Antibody mutations at a basic, partly aromatic surface of SdhE

This site asks an antibody to cover aromatic and aliphatic side chains while also accommodating the arginines, lysines and amides around them, across both helix and loop. The target is the FAD assembly factor SdhE from Alphaproteobacteria, and the binder is an antibody Fv. All structures and binding effects described here come from prediction rather than experiment.

Target sequence: MTSEKLSNRARRLIYQASYTGMKETDLLLGHFAKVHLPDLNDNELDDFEALLKVGDPIIYAWVMEKEPVPMHYNTRVFQLIKKFKKI

Starting Fv: VH: EVQLVESGGGVVQPGGSLRLSCVASGFTFSDYDMNWVRQAPGKGLEWVAFVMGGRNNKYYAESVRGRFTISRDDSKNTVFLQMDSLRPEDTAIYYCAKGPNPYDDDGELGSFEHWGQGTLVTVSS VL: QSALTQPASVSGSPGQSITISCTGTTSDIGFYTFISWYQQHPGKAPKAIIFDEDERPSGISNRFSGSKFGNTASLTISGLQAEDEADYYCAALASNSEWLFGGGTKVTVL

Backbone model:
């Protein structure tokens, strides 16, 4: 993959993130993915993909701190999402 | 080969209802996003709605929100468009379009990969 | 009004190259990279010719190329042939997750 073009995996994950099911989550995760996924390594992409599989209401509750995030989802990627939300 | 066959179009008065169907073959239907895109006579294309593969998440253009309902039946390889409170501006050919498989890294993410022949909806008094 | 602006028509002679523009706002076309182009012959359904700004589906001639700079996507048809006479539409995924189409461009081969 060249620096001029997104990997197919990153492009797929950006697409998935833009259609998570709730408008608030679509905007948060889709915009986060567009900005950050090009700079993530494969392990961080794995972490993001795992978050997407958990599902909208749960991810949103974690990001808004309405529920505590379990340790194995409390990754660098999750912390970047929380920082992105506060901006 | 991918085939999409729309049906259910017809002539209806303003305020009426129609239900469109699109039967798909040639691919694993449940994996793919499915779309409705319409084209008024002599005019351009307009995205109407889509339903995700694998999930039942649904999205609508603002012009049809609250009046149209998309749904799918994966056991019959069929996507539906229920159109209520029809208006003259809904007059168009309605195309069923196969979208991407969002779980395939090598997939084409162009959204409207294969199109059916269309079915005509005319809303006229 | 269409969120994405295309010229109403473009013409060229056989063997020449033509370019069709597709312009919108940053939020409509400039945010994501999911930009595609469709060819539609009279009486026929549209056919995808470019996806992801510049990729060609299998079976599409390399005479068709796509690009994007800023908020303008472009479709270029090189080696223009009679069968290229058709309507061409751009589409983009907007930042609000809705798909937008351009108004269409009629290509005439002289």
């Amino acid at each position: 993959m060249t620096s001029e073009k997104l990997s197919n995996r990153a492009r797929r994950l950006i697409y998935q993130a833009s259609y998570t099911g709730m408008k608030e989550t679509d905007l948060l995760l889709g915009h986060f993915a567009k900005v950050h996924l090009p700079d993530l390594n494969d392990n961080e992409l794995d972490d993001f993909e795992a978050l997407l599989k958990v599902g909208d209401p749960i991810i949103y509750a974690w990001v808004m701190e309405k529920e505590p995030v379990p340790m194995h989802y409390n990754t660098r990627v999750f912390q970047l999402i929380k920082k992105f939300k506060k901006i | 080969e991918v085939q999409l066959v729309e049906s259910g179009g017809g002539v209806v008065q303003p305020g009426g209802s129609l239900r469109l169907s699109c039967v798909a073959s040639g691919f694993t239907f449940s994996d793919y996003d499915m779309n409705w895109v319409r084209q008024a006579p002599g005019k351009g294309l307009e995205w109407v709605a889509f339903v995700m593969g694998g999930r039942n998440n649904k999205y609508y253009a603002e012009s049809v929100r609250g009046r149209f309902t998309i749904s799918r039946d994966d056991s019959k390889n069929t996507v539906f468009l229920q159109m209520d409170s029809l208006r003259p501006e809904d007059t168009a050919i309605y195309y069923c379009a196969k979208g991407p498989n969002p779980y395939d890294d090598d997939g084409e993410l162009g959204s409207f990969e294969h199109w059916g022949q269309g079915t005509l909806v005319t809303v006229s008094s | 009004q269409s969120a994405l602006t295309q010229p109403a028509s473009v013409s060229g002679s056989p063997g020449q190259s033509i370019t069709i523009s597709c312009t919108g706002t940053t939020s409509d076309i400039g945010f994501y990279t999911f930009i595609s182009w469709y060819q539609q012959h009279p009486g026929k359904a549209p056919k995808a010719i470019i996806f992801d700004e510049d990729e060609r589906p299998s079976g599409i001639s390399n005479r068709f190329s796509g690009s994007k700079f800023g908020n303008t996507a472009s479709l270029t048809i090189s080696g223009l042939q009679a069968e290229d006479e058709a309507d061409y539409y751009c589409a983009a995924l907007a930042s609000n997750s809705e798909w937008l189409f351009g108004g269409g461009t009629k290509v005439t081969v002289l």

Numbering is sequential along each chain. Antibody residues are marked VH or VL, and unmarked residues belong to SdhE. Each step mutates the template, meaning the best design so far, and is compared with it.

Step 1. VL Phe34→Ile, in CDR-L1, is strongly disfavored by the calculation. The phenylalanine lies against Arg11, Ile14 and Tyr15 on a target helix, whereas the mutant cannot be placed on the target with confidence. A smaller, branched side chain probably cannot replace the ring's flat surface. The template is unchanged.

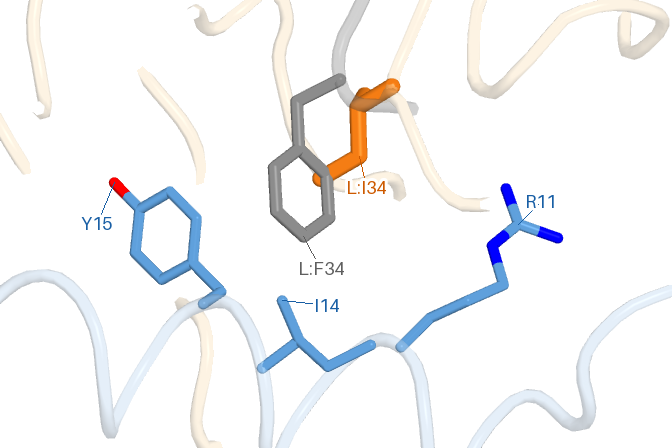
VL Phe34→Ile beside Arg11, Ile14 and Tyr15, with the old side chain in gray, the new one in orange and target residues in blue. In every panel, a dashed line is a polar contact in that particular model; a bond that most other predictions lack is treated as absent in the text.

Step 2. VL Glu55→Ile, in CDR-L2, is predicted to be tolerated. A salt bridge to Lys5 disappears, and the isoleucine finds no lasting contact. The bridge may be dispensable because VL Asp54 also pairs with this lysine in the template. With no gain, the mutation is not kept.

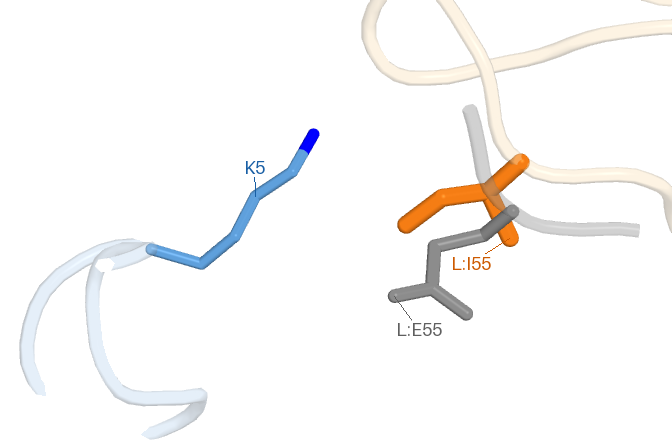
VL Glu55→Ile near Lys5.

Step 3. With VH Asn57→Lys, in CDR-H2, computed binding stays about level. Lysine still rests against Gly21 but lacks the asparagine's hydrogen bond to the Thr20 backbone. Elsewhere, VH Asp33 loses its bond to Tyr15 and VH Asp105 its packing on Arg12, while the CDR-H3 backbone gains hydrogen bonds to Arg12. These changes may offset one another, and the template stands.

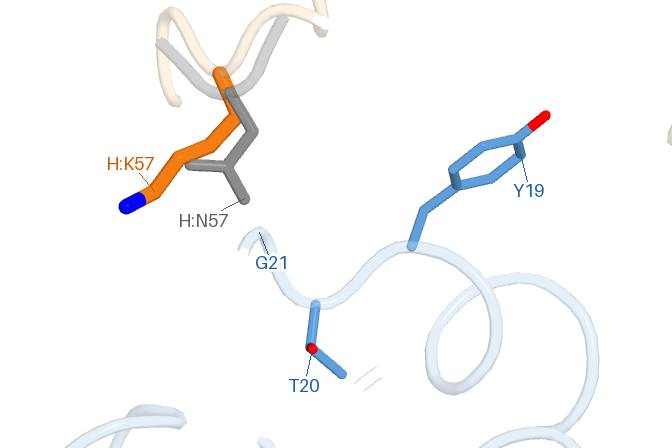
VH Asn57→Lys beside Tyr19, Thr20 and Gly21.

Step 4. VH Tyr103→Leu, in CDR-H3, is neutral in the calculation. The tyrosine packs against Gln16, while leucine only grazes Gln16 and Arg12, suggesting that the ring contributes little. The mutation is not adopted.

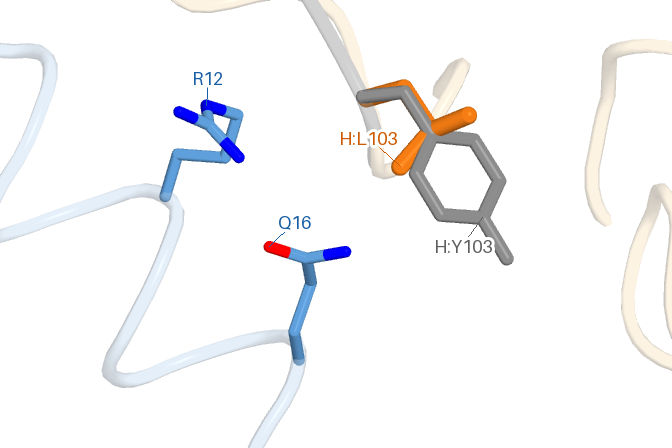
VH Tyr103→Leu near Arg12 and Gln16.

Step 5. The variant combining VL Phe34→Trp with VL Asn96→Asp, in CDR-L3, is predicted to bind more weakly. In the template, VL Phe34 covers Arg11, Ile14 and Tyr15, and VL Asn96 just brushes Leu27. The mutant has no reliable modelled arrangement, so its contacts offer no explanation. Tryptophan may be too large for the space, but the two effects cannot be separated. Both are discarded.

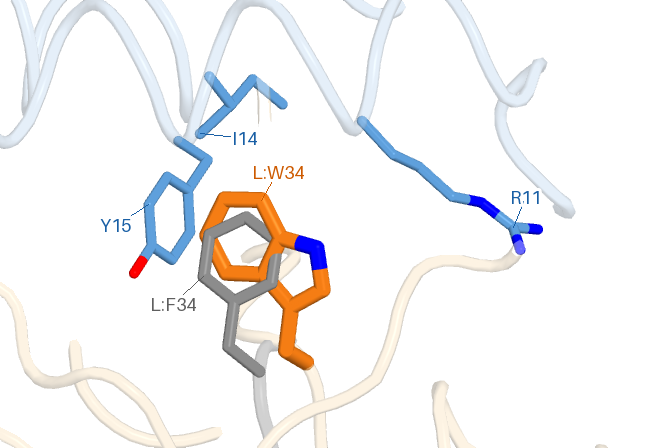
VL Phe34→Trp beside Arg11, Ile14 and Tyr15.

Step 6. VH Arg55→Lys, in CDR-H2, together with VH Tyr103→Leu leaves computed binding essentially unchanged. The arginine has only glancing contact with Tyr19, Thr20 and Leu52, and lysine retains just the last. The leucine again skims Arg12 and Gln16. The VH Pro102 backbone loses a hydrogen bond to Gln16 as the VH Asp105 backbone gains one to Arg11. Neither replaced side chain appears essential, and the template is retained.

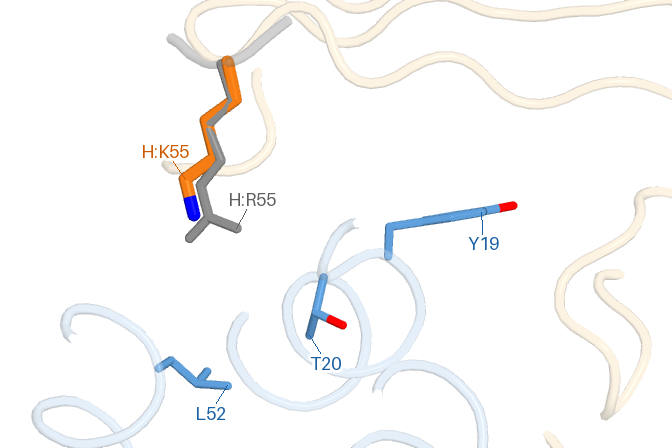
VH Arg55→Lys near Tyr19, Thr20 and Leu52.

Step 7. The calculation is indifferent to VH Asp105→Ser, in CDR-H3. Aspartate packs against Arg9 and Arg12 and forms a salt bridge with the latter. The serine variant instead uses backbone hydrogen bonds, from this position to Asn8 and Arg12 and from VH Asp104 and VH Gly107 to Arg12. These plausibly compensate for the lost charge pair. The aspartate stays.

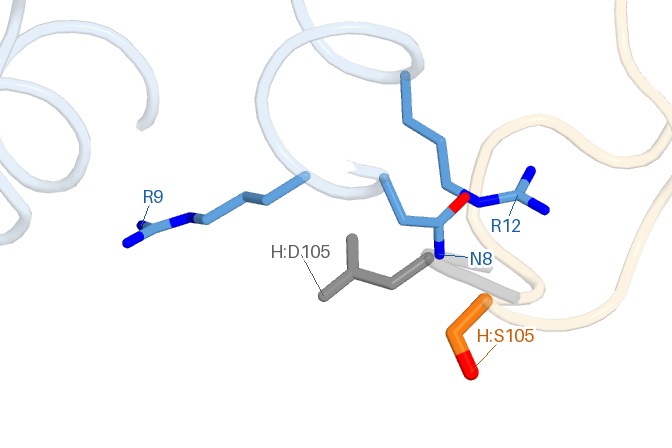
VH Asp105→Ser beside Asn8, Arg9 and Arg12.

Step 8. VL Trp99→Arg, in CDR-L3, is favored by the calculation. Tryptophan donates a hydrogen bond to Tyr19, whereas arginine bonds to both Tyr15 and Tyr19 and also packs against Tyr19. Its length and multiple donors seem to suit this pair of tyrosines, despite the positive charge nearby on the target. This variant becomes the template.

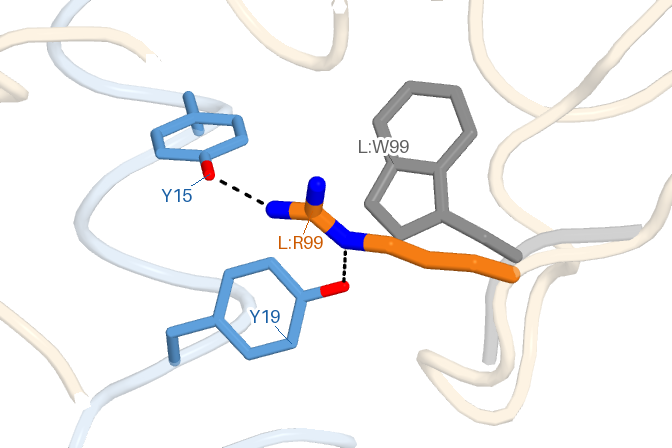
VL Trp99→Arg beside Tyr15 and Tyr19.

Step 9. With VH Asp106→Asn in CDR-H3 and VL Thr33→Asp in CDR-L1, the modelled interface improves. VH position 106 advances from marginal contact with Asn8 to a hydrogen bond, as suits an amide that can both donate and accept. VL position 33 exchanges a hydrogen bond to Arg11 for a salt bridge to Lys34, and VH Asn57 gains a bond to the Tyr19 backbone. Either mutation could be responsible, and both are carried forward.

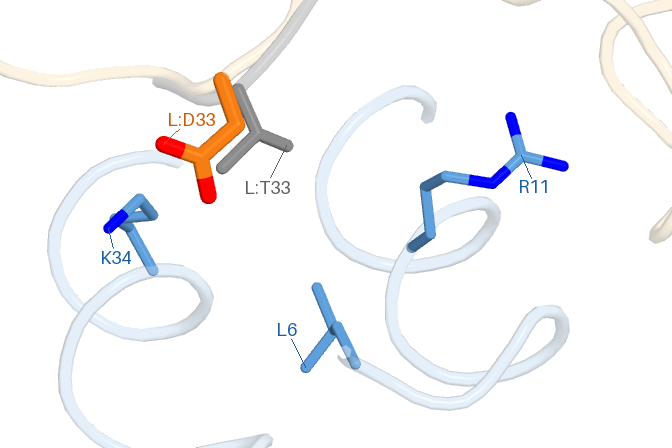
VL Thr33→Asp with Leu6, Arg11 and Lys34.

Step 10. Computed binding goes down with VL Leu93→Phe, in CDR-L3. Leucine packs against Tyr19, and phenylalanine touches Ser18 as well. The added contact does not explain the decline, although the larger ring may crowd an already well-filled region. Leucine is retained.

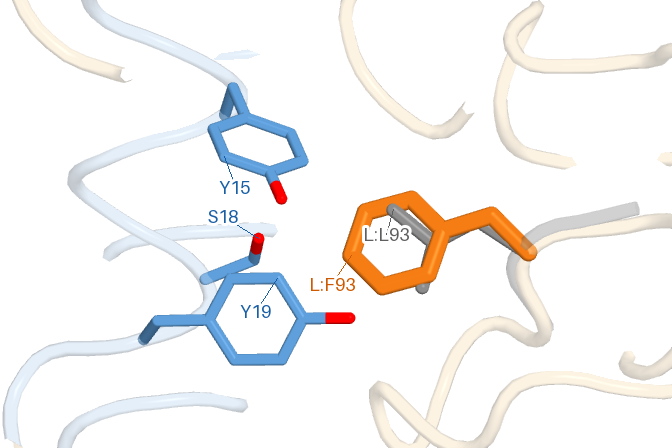
VL Leu93→Phe beside Tyr15, Ser18 and Tyr19.

Step 11. VH Gly107→Asn in CDR-H3, combined with VL Tyr32→Asn in CDR-L1, is predicted to be severely damaging. The glycine backbone hydrogen-bonds to Arg11, while the tyrosine packs against Ile14, Ser18, Gly30 and Lys34 and bonds to the Gly30 backbone. Neither asparagine holds a stable contact. VL Asp33 shifts its salt bridge from Lys34 to Arg11, and VL Ser95 gains packing on His31. Loss of the broad tyrosine contact is a plausible cause, though this pair does not isolate it. Both are rejected.

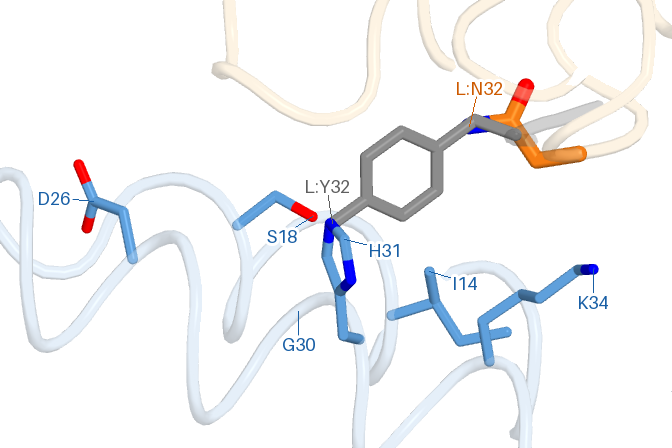
VL Tyr32→Asn near Ile14, Ser18, Gly30 and Lys34.

Step 12. The modelled interface deteriorates sharply with VH Asp33→Thr, in CDR-H1, and VL Glu55→Ile. Threonine loses the aspartate's hydrogen bond to Tyr15, and isoleucine gives up the Lys5 salt bridge for a faint touch on Arg11. The bonds from VL Arg99 to Tyr15 and from VH Asn106 to Asn8 also vanish, although VH Pro100 gains packing on Tyr15. Because the isoleucine alone is tolerated on the earlier template in step 2, the likelier cause is VH Asp33→Thr disrupting the polar network around Tyr15. Neither is kept.

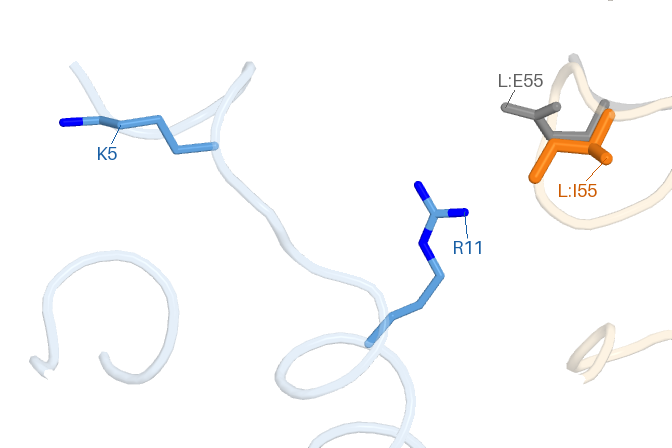
VL Glu55→Ile near Lys5 and Arg11.

Step 13. VH Tyr103→Asp is predicted to be advantageous. Packing against Gln16 gives way to a hydrogen bond with it, while VH Arg55 loses a bond to the Leu52 backbone. Given the neutral result for leucine, this position seems to reward a polar partner for the glutamine more than bulk. The aspartate joins the template.

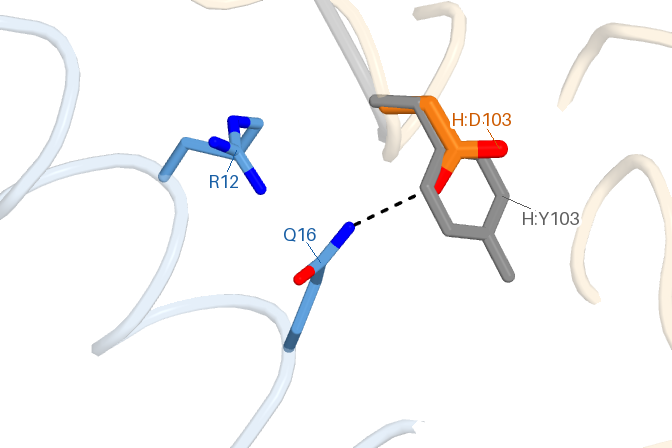
VH Tyr103→Asp beside Arg12 and Gln16.

Step 14. VL Tyr32→Thr is predicted to bind much more weakly. Threonine keeps none of the tyrosine's contacts with Ile14, Ser18, Gly30 and Lys34. The neighboring VL Phe31 loses its backbone bond to Lys34, and a new salt bridge from VL Asp33 to Arg11 does not compensate. This single mutation supports the inference from step 11 that small polar side chains cannot span these target helices. The tyrosine remains.

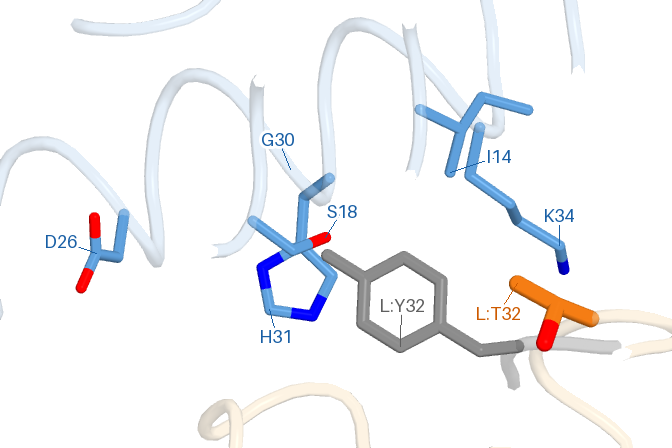
VL Tyr32→Thr near Ile14, Ser18, Gly30 and Lys34.

Step 15. Computed binding goes down steeply with VH Asp103→Tyr and VL Ser95→Phe, in CDR-L3. The first reverses step 13, trading the Gln16 hydrogen bond for packing and restoring the VH Arg55 bond to Leu52. The phenylalanine keeps the backbone bond to His31 and adds packing there, while VL Tyr32 switches from packing on Ser18 to hydrogen bonding. The reversal probably explains part of the loss, and the contacts do not clearly account for the rest. Both are dropped.

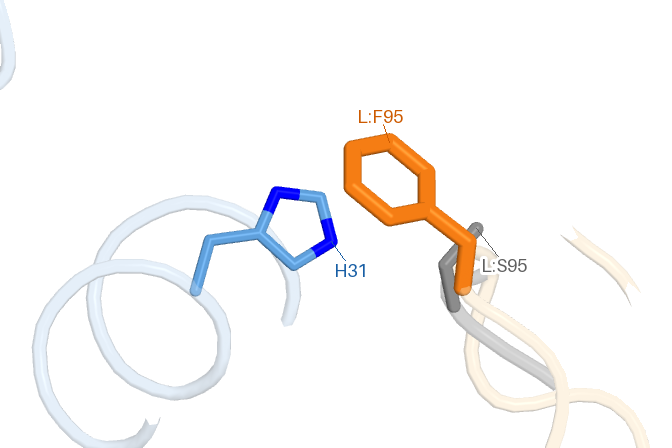
VL Ser95→Phe beside His31.

The best design is the template from step 13, carrying VH Tyr103→Asp, VH Asp106→Asn, VL Thr33→Asp and VL Trp99→Arg. It is strongly favored by the calculation over the starting Fv, and its interface is predicted with confidence. In this final model, VL Arg99 shows only its packing on Tyr19 and VL Asp33 has no steady contact, so their earlier polar bonds are uncertain.

Final Fv: VH: EVQLVESGGGVVQPGGSLRLSCVASGFTFSDYDMNWVRQAPGKGLEWVAFVMGGRNNKYYAESVRGRFTISRDDSKNTVFLQMDSLRPEDTAIYYCAKGPNPDDDNGELGSFEHWGQGTLVTVSS VL: QSALTQPASVSGSPGQSITISCTGTTSDIGFYDFISWYQQHPGKAPKAIIFDEDERPSGISNRFSGSKFGNTASLTISGLQAEDEADYYCAALASNSERLFGGGTKVTVL

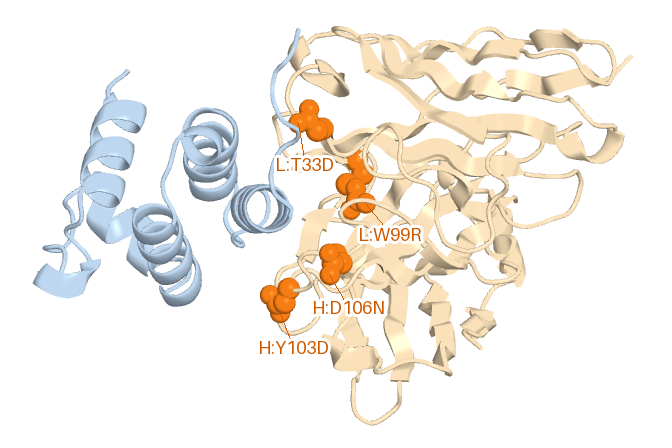
The final complex, with SdhE in pale blue, the Fv in pale orange and side chains that differ from the start as orange spheres.

The predictions favor keeping VL Tyr32 across Ile14, Ser18, Gly30 and Lys34, and VL Phe34 against Arg11, Ile14 and Tyr15. Around Tyr15 and Tyr19, they favor arginine at VL 99, leucine rather than phenylalanine at VL 93 and, less certainly, aspartate at VH 33. VH Phe50, VH Met52 and VH Tyr59 also cover Tyr19 but are untested. Gln16 is best matched by aspartate at VH 103, while VH Asn106 and VL Asp33 are supported only as a pair. The salt bridges from VL Glu55 and VH Asp105 appear individually dispensable. The calculations argue against shrinking the aromatic side chains at VL 32 and VL 34, removing polar partners of Tyr15, or adding bulky rings merely to gain contact.